# An antibody Fv against a helix-turn-helix domain

The starting design is an antibody Fv that sits across the helices and strands of a helix-turn-helix domain from Pseudomonadota. All structures and binding effects described here are computed predictions, not experimental findings.

Target: MNTIQASKLFESLSSPIRLAIFQQLTAAGSTGMIAGDLAKQLNLAPNNVSFHLKSLLHSGLVRVVQEGRHMRYFAELDLMMALTHFLTQNCCSQTGESCQ

Starting design: VH: QVQLVQSGAEVKKPGSSVKVSCKASGGGFGSYTFSWVRQAPGQGLEWMGWIYAGVDYTNYAQKFQGRVIITADESSNTAYMELNSLKSEDTAVYYCAKVNSSLEKEKGKPVLVEKMIWGQGTMVTVSS VL: DIVLTQTPLSLPVSLGDQASISCRSSQSLLYSDGYTYLHWYLQKPGQSPKLLIYKVSKRDSGVPDRFSGSGSGTDFTLKISRVEAEDLGVYFCSQFKFFYSQTFGAGTKLELK

In silico complex, binder last:
Amino acid sequence: MNTIQASKLFESLSSPIRLAIFQQLTAAGSTGMIAGDLAKQLNLAPNNVSFHLKSLLHSGLVRVVQEGRHMRYFAELDLMMALTHFLTQNCCSQTGESCQ
Amino acid sequence: QVQLVQSGAEVKKPGSSVKVSCKASGGGFGSYTFSWVRQAPGQGLEWMGWIYAGVDYTNYAQKFQGRVIITADESSNTAYMELNSLKSEDTAVYYCAKVNSSLEKEKGKPVLVEKMIWGQGTMVTVSS
Amino acid sequence: DIVLTQTPLSLPVSLGDQASISCRSSQSLLYSDGYTYLHWYLQKPGQSPKLLIYKVSKRDSGVPDRFSGSGSGTDFTLKISRVEAEDLGVYFCSQFKFFYSQTFGAGTKLELK
């Protein structure tokens, strides 16, 4: 991962609403959540949640699959872990301790 | 449901480059991940790398690091693989593949399932 | 790097025989989510690989029940209970988890005696 790739992920997470959505999806794990449940949980309008989900989908931080009449959303944890590793990979190199 | 169509066969000279395209059509919102795999005549499958197109995040197999460039155009849902400094041993069928996501029920719960959808392959021949 | 070792590399059979193909991984394919990401493909001449079995034992849509997958950790097996003519070709095991590298076994050619 390089700075350009990381910057795109941070741009997608730069909203308090998108951070809150991502945290809800992280907590849901492999079961995921539908947009209506996200809207209820966050006390937001459904169209507002759907708008922010599009940004998260575009960045790849969120996956989506059709479930009948609903769309079910999932957090992409491996991409988030890659971003976290990018941020911390050299933070302790000056002290001789690992930031692992 | 999702279909991958690759560009046509190519004949190249040693030392040149090739760029193969892979256009995805059909399917819903899902992964923007494209993987490239090659197969030399009479040999097995060899992974080259993949791209997560949304953020242009790439992961290359060590063997191809420095020679392969994988890119994507999100607006056309098309991935590209460019292989530089071609040698005769690069003669192979080059496959693209896309991750396709679906839901299956396990014990009554929806579970995300990810499967690879393969393109038809592109023959690249490198000859003097 | 994960290495997948298939045995045998060639498996001559008669139609109606049971066939068994082994795949061994250099390290465990069990992830922290409790799933094992080992898959099986069949490739016929001039065709791209076709998925048969995903996540060790799950048959892809349209795959006959004469195909079964088993195993855990590092040792995996594909079995065909009664080989039919349409089953002939090259079988590959593969490890694949999103964001990780892919690896393929060298292949096992299922062919008539």

Numbering runs sequentially along each chain, and binder residues are marked heavy or light. CDR-H2 lies against the target's helices, with heavy V55 on K8, L9 and S59 and heavy Y57 on M1 and Q5. CDR-H3 covers the strands, where heavy L103 and L112 share target F74. CDR-L3 meets target E76, D78 and L79.

## CDR-H3 and the flanking loops

The first mutant combines heavy V55I, at the contact with target K8, L9 and S59, and heavy L112R, at the contact with F74. Their predicted effect is to strengthen binding, and the mutant becomes the working design. Isoleucine keeps the same neighbors. Arginine lies against target F74 and R63, forms a salt bridge with E76 and makes a backbone hydrogen bond with S30. These gains may outweigh its nearness to the positive R63, which loses its salt bridge to heavy E114.

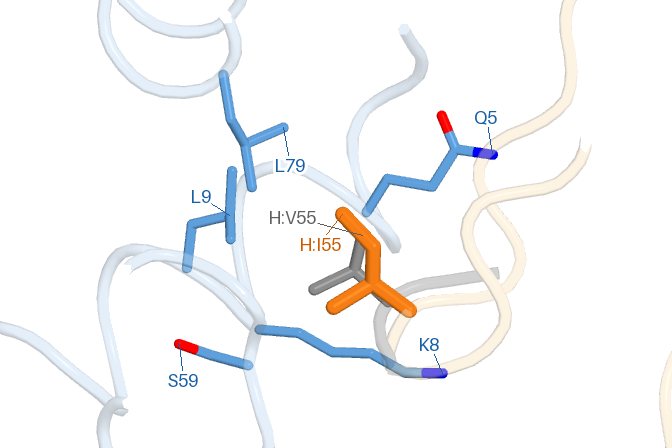
Heavy V55I, with the old side chain gray, the new one orange and target Q5, K8, L9, S59 and L79 blue. Each close-up shows one of several predicted models, with close polar atoms joined by dashes; the text goes by what most predictions agree on, which may be fewer bonds.

Heavy L103Y alters a leucine nestled among target V65, E67, R72 and F74, while light F99Y alters a ring resting on D78 and L79. With both in place, predicted binding is far weaker than for the working design. The mutant cannot be placed reliably on the target, so crowding by the larger residue at heavy 103 is only a plausible explanation.

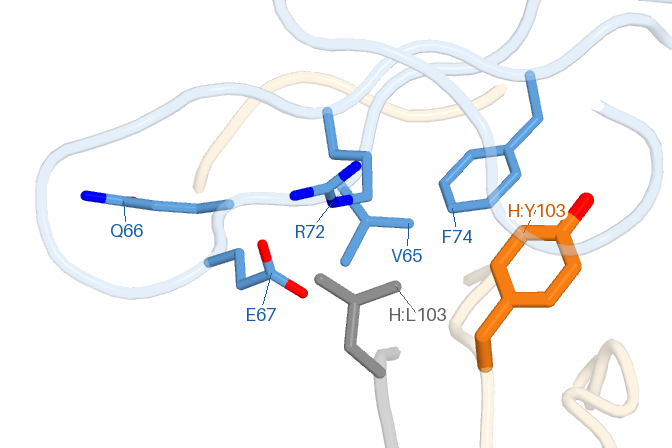
Heavy L103Y among target V65, E67, R72 and F74.

Heavy L103F changes the same leucine, together with heavy F29A, which removes a ring grazing target V64. All told, this mutant is predicted to bind far more weakly, and its position is again uncertain. Two aromatic replacements with the same result suggest limited room at heavy 103, although neither is tested alone.

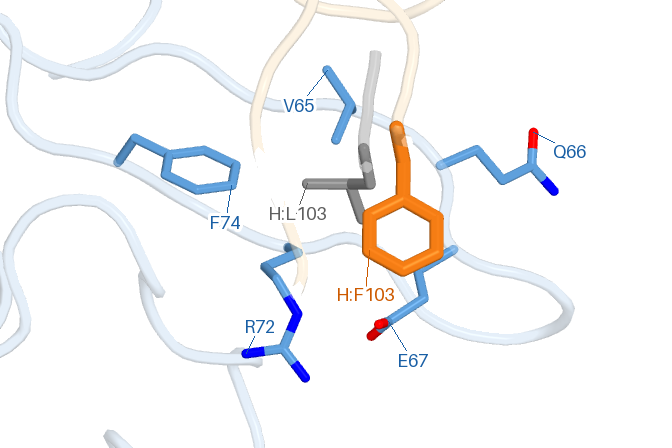
Heavy L103F among target V65, E67, R72 and F74.

Heavy G54S and light Y35L change residues that only brush target H58 and S30, respectively. Modelled engagement of the target wanes. Serine adds a hydrogen bond to the H58 backbone, while leucine finds no lasting contact. The new bond evidently does not repay some other cost, perhaps in loop shape or the loss of the tyrosine.

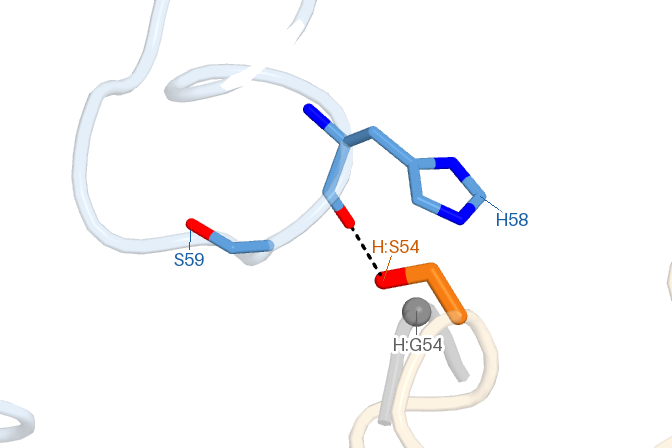
Heavy G54S beside target H58 and S59.

Heavy L103V shortens the side chain among target V65, E67, R72 and F74, and heavy E114D shortens an acid lying near E76. Together they strengthen predicted binding, and both are carried forward. Valine keeps all of leucine's partners, aspartate has no persistent target contact, and heavy S101 gains a hydrogen bond to target R63. An easier fit, reduced repulsion between acids, or both could account for the gain.

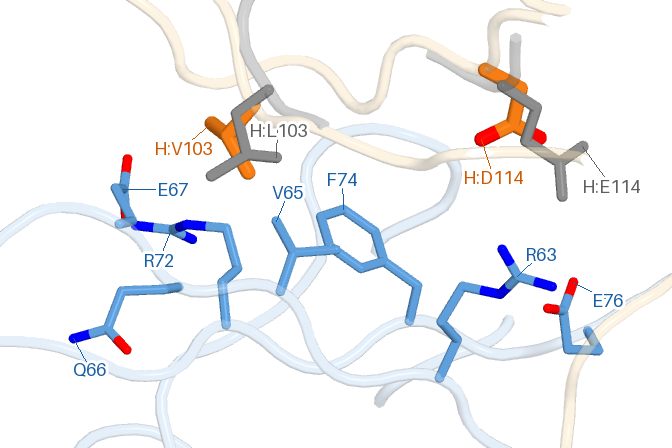
Heavy L103V and E114D with target R63, V65, E67, R72, F74 and E76.

Heavy V99D changes a residue whose backbone bonds to target R63. It comes with heavy R112I, which replaces the arginine engaging S30, F74 and E76. With these in place, computed binding is far weaker than for the working design, and no dependable arrangement emerges. Losing the salt bridge may contribute, but the starting design tolerates leucine at heavy 112, so the new acid or isoleucine's branched shape may also matter.

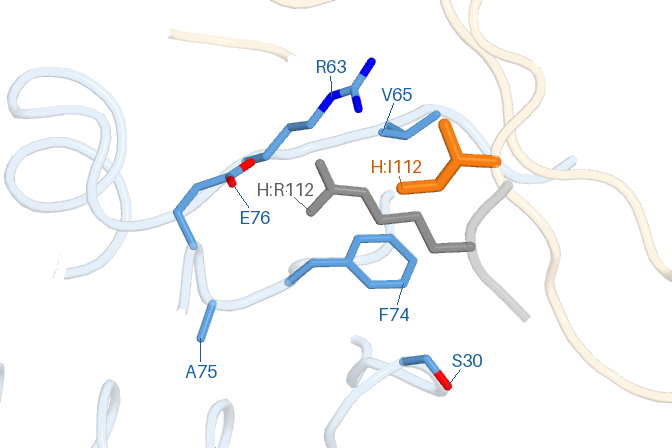
Heavy R112I near target S30, R63, F74 and E76.

Heavy R112M replaces that same arginine, alongside light F99Y at a contact with target D78. Overall, the mutant is expected to bind more weakly. Methionine lies against target R63, V65 and F74, and tyrosine against E76 and L79. The links to S30 and E76 made by arginine disappear, as does the bond from heavy P110 to target T31, suggesting that nonpolar contact does not replace these polar anchors.

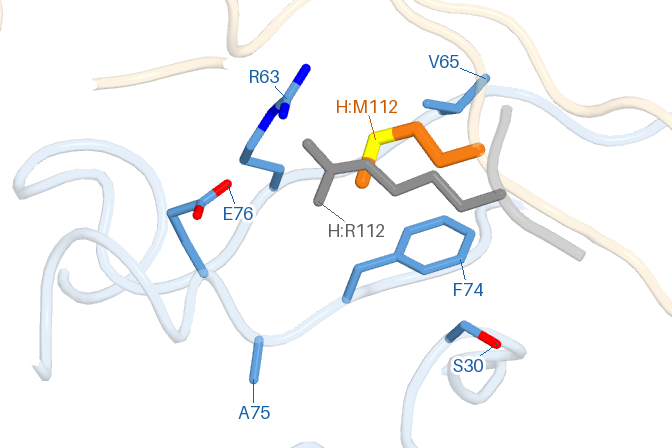
Heavy R112M near target S30, R63, V65, F74 and E76.

## The helical face and its surroundings

Heavy Y32R and G54P change two residues with no consistent target contact in the working design. Predicted engagement intensifies, and both mutations are kept. Arginine donates a hydrogen bond to the backbone of target L57, proline rests on G60, and the backbone of heavy I55 bonds to target Q5. Arginine's reach and proline's rigidity may each help, but their contributions cannot be separated.

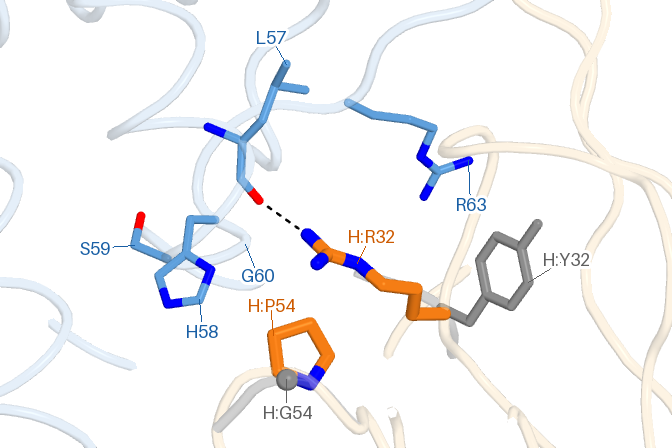
Heavy Y32R and G54P beside target L57, H58, S59 and G60.

Heavy R32K replaces the arginine bonded to target L57, and heavy Y57W enlarges a ring lying on M1, Q5 and A82. The pair leaves predicted binding about as it is and is not adopted. Tryptophan adds target L79, whereas lysine merely skims L57 and H58 without the hydrogen bond. A salt bridge that heavy D114 makes with target R63 in the working design also goes, so gains and losses may cancel.

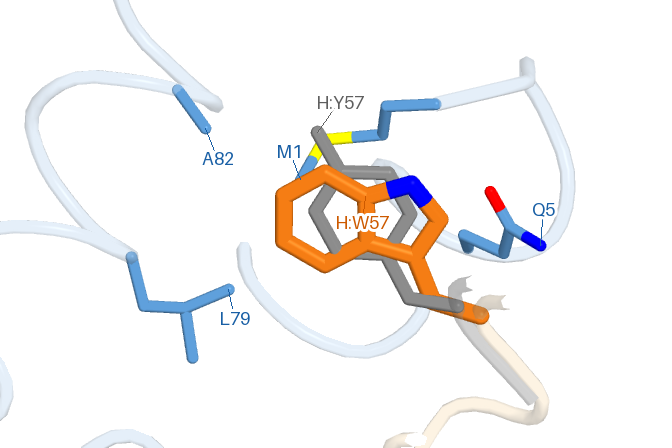
Heavy Y57W against target M1, Q5, L79 and A82.

Heavy Y57W, on that same patch, is next paired with heavy P110E, which replaces a proline touching target T31 and R72 and bonding to T31 through its backbone. With both present, modelled binding is far weaker than for the working design. No trustworthy placement results. Since tryptophan is tolerated in the preceding mutant, suspicion falls on the loss of proline, which may hold CDR-H3 in shape.

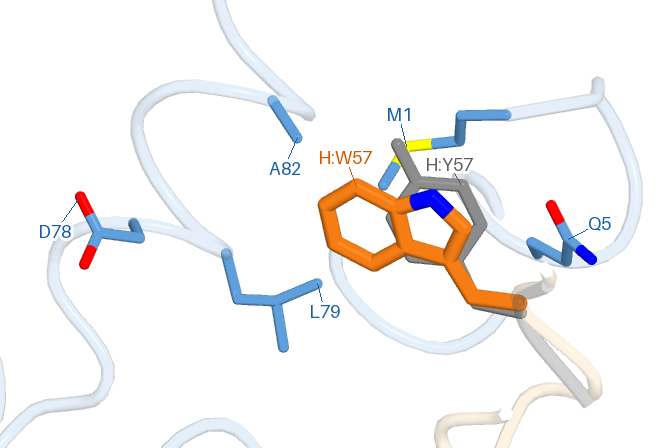
Heavy Y57W, laid onto the earlier design's pose, with target M1, Q5, L79 and A82.

Heavy Y57I and light F99G remove two rings, the first from target M1, Q5 and A82 and the second from D78 and L79. On balance, the mutant is predicted to bind more weakly. Isoleucine hardly reaches M1 and Q5, glycine makes no stable contact, and light Y100 loses a hydrogen bond to target D78. Reduced coverage of the helices is the likely cost.

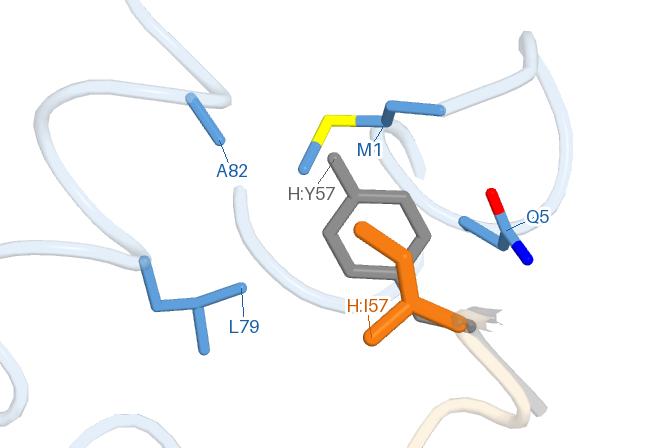
Heavy Y57I with target M1, Q5, L79 and A82.

Heavy R32H and R112W replace two arginines, one bonded to target L57 and the other contacting S30, R63 and F74. Computed engagement falls sharply, leaving no credible model of the complex. Histidine may lack the necessary reach and tryptophan may be too bulky, but there are no contacts to confirm either idea.

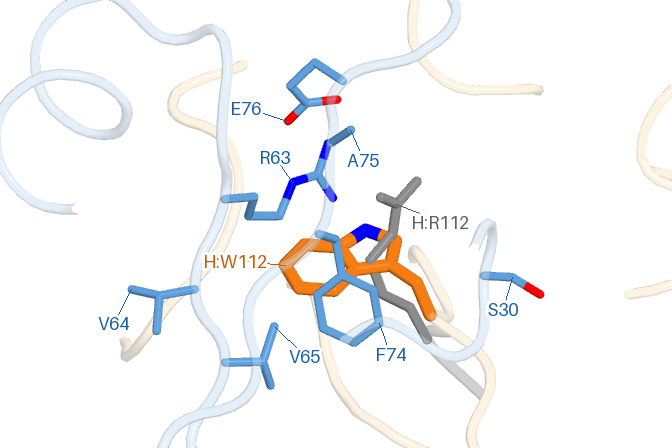
Heavy R112W, laid onto the earlier design's pose, with target S30, R63, F74 and E76.

Heavy S31G changes a serine with no regular target contact, while heavy Y57W again changes the ring on target M1, Q5 and A82. Their effect is to strengthen predicted binding, and both enter the working design. Tryptophan extends to target L79, and glycine stays out of contact. Given tryptophan's differing outcomes with other partners, the gain may depend on retaining heavy R32 and P110, or on added backbone freedom from glycine.

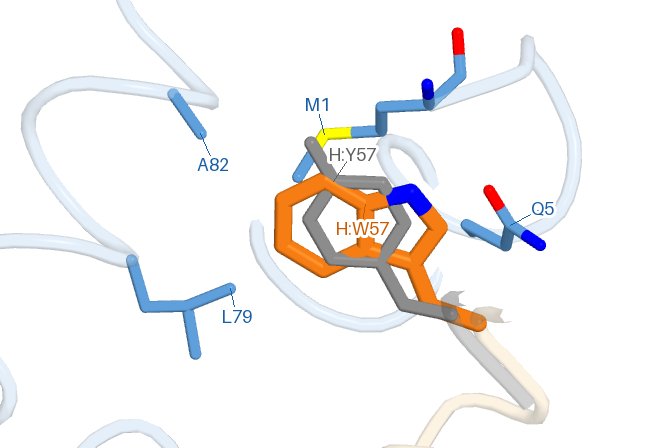
Heavy Y57W beside target M1, Q5, L79 and A82.

## From the first helix to the strand face

Heavy I55G removes the side chain lying on target Q5, K8 and L9, and heavy V99T changes one in marginal contact with R63. With these in place, expected binding is weaker than for the working design. Glycine only grazes Q5, threonine remains marginal, and heavy R32 loses a bond it now makes to the backbone of target H58. Lost hydrophobic contact with the helix is the simplest reading.

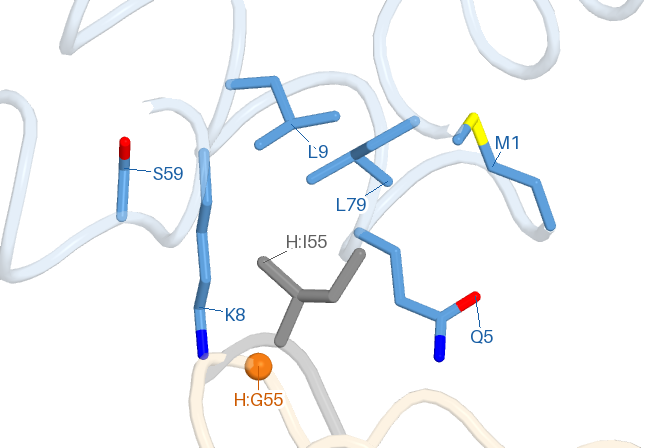
Heavy I55G facing target Q5, K8 and L9.

Heavy T33V and V111S alter residues in faint contact with target R63 and S30, respectively. All told, this mutant is modelled to bind more weakly. Valine has no sustained contact and serine still brushes S30, which explains little. Elsewhere, heavy R112 loses its salt bridge to target E76 and the hydrogen bonds of CDR-H1 rearrange, so the effect may be indirect.

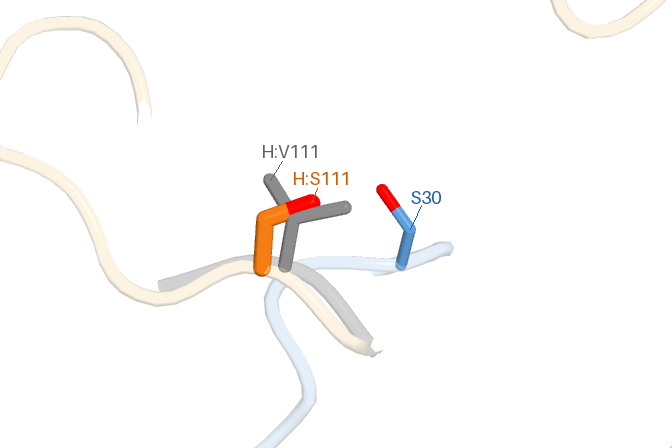
Heavy V111S beside target S30.

Heavy R32I replaces the arginine bonded to the backbone of target L57 and H58, and light F98Y changes a ring just touching D78. Predicted engagement wanes. Tyrosine bonds to target R63 and rests on E76, but isoleucine only skims R63. Its side chain cannot donate hydrogen bonds, a loss that probably outweighs the tyrosine's new contacts.

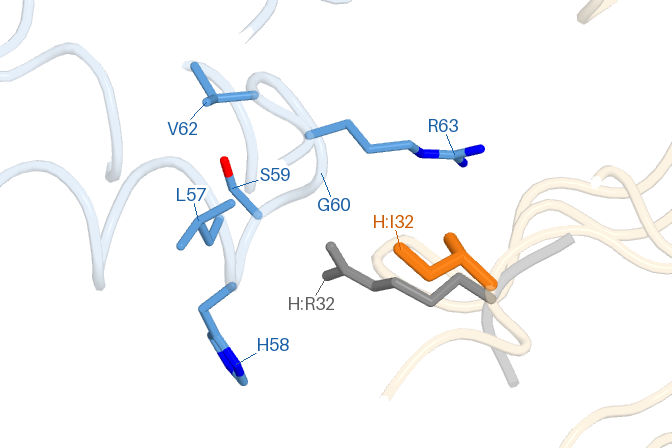
Heavy R32I near target L57, H58 and R63.

## The interface as a whole

The best design carries heavy S31G, Y32R, G54P, V55I, Y57W, L103V, L112R and E114D, with the light chain unchanged. It is predicted to bind far more strongly than the starting design, and its interface is modelled with confidence.

Final design: VH: QVQLVQSGAEVKKPGSSVKVSCKASGGGFGGRTFSWVRQAPGQGLEWMGWIYAPIDWTNYAQKFQGRVIITADESSNTAYMELNSLKSEDTAVYYCAKVNSSVEKEKGKPVRVDKMIWGQGTMVTVSS VL: DIVLTQTPLSLPVSLGDQASISCRSSQSLLYSDGYTYLHWYLQKPGQSPKLLIYKVSKRDSGVPDRFSGSGSGTDFTLKISRVEAEDLGVYFCSQFKFFYSQTFGAGTKLELK

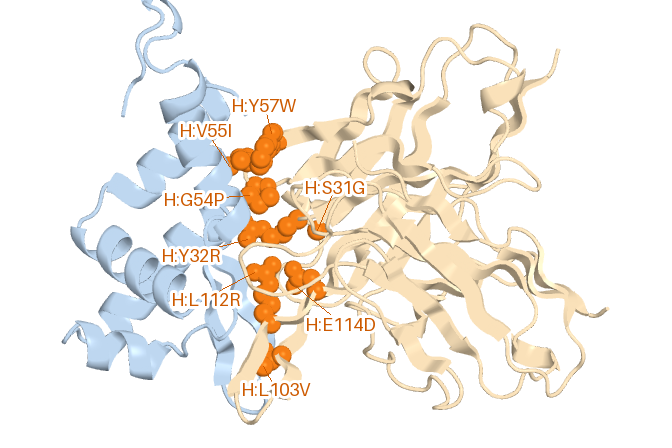
The final complex, with the target pale blue, the binder pale orange and side chains that differ from the start as orange spheres.

Because the mutations come in pairs, preferences at single positions remain inferences. On the helices, the predictions favor a branched hydrophobic residue at heavy 55 against target K8 and L9, and a broad aromatic at heavy 57 spanning M1, Q5, L79 and A82. Nearby, they favor heavy Y52 and P54 on target G60, and a long hydrogen-bond donor, arginine, at heavy 32 for the backbone of L57 and H58.

On the strands, they favor compact valine at heavy 103, proline at heavy 110, and arginine at heavy 112, which both covers target F74 and pairs with E76. The shorter aspartate appears to suit heavy 114. Light K97, F99 and Y100 surround target D78 with a positive charge and aromatic rings.

The predictions argue against aromatic bulk at heavy 103, nonpolar replacements for heavy R32 or R112, acids at heavy 99 or 110, and glycine at heavy 55 or light 99.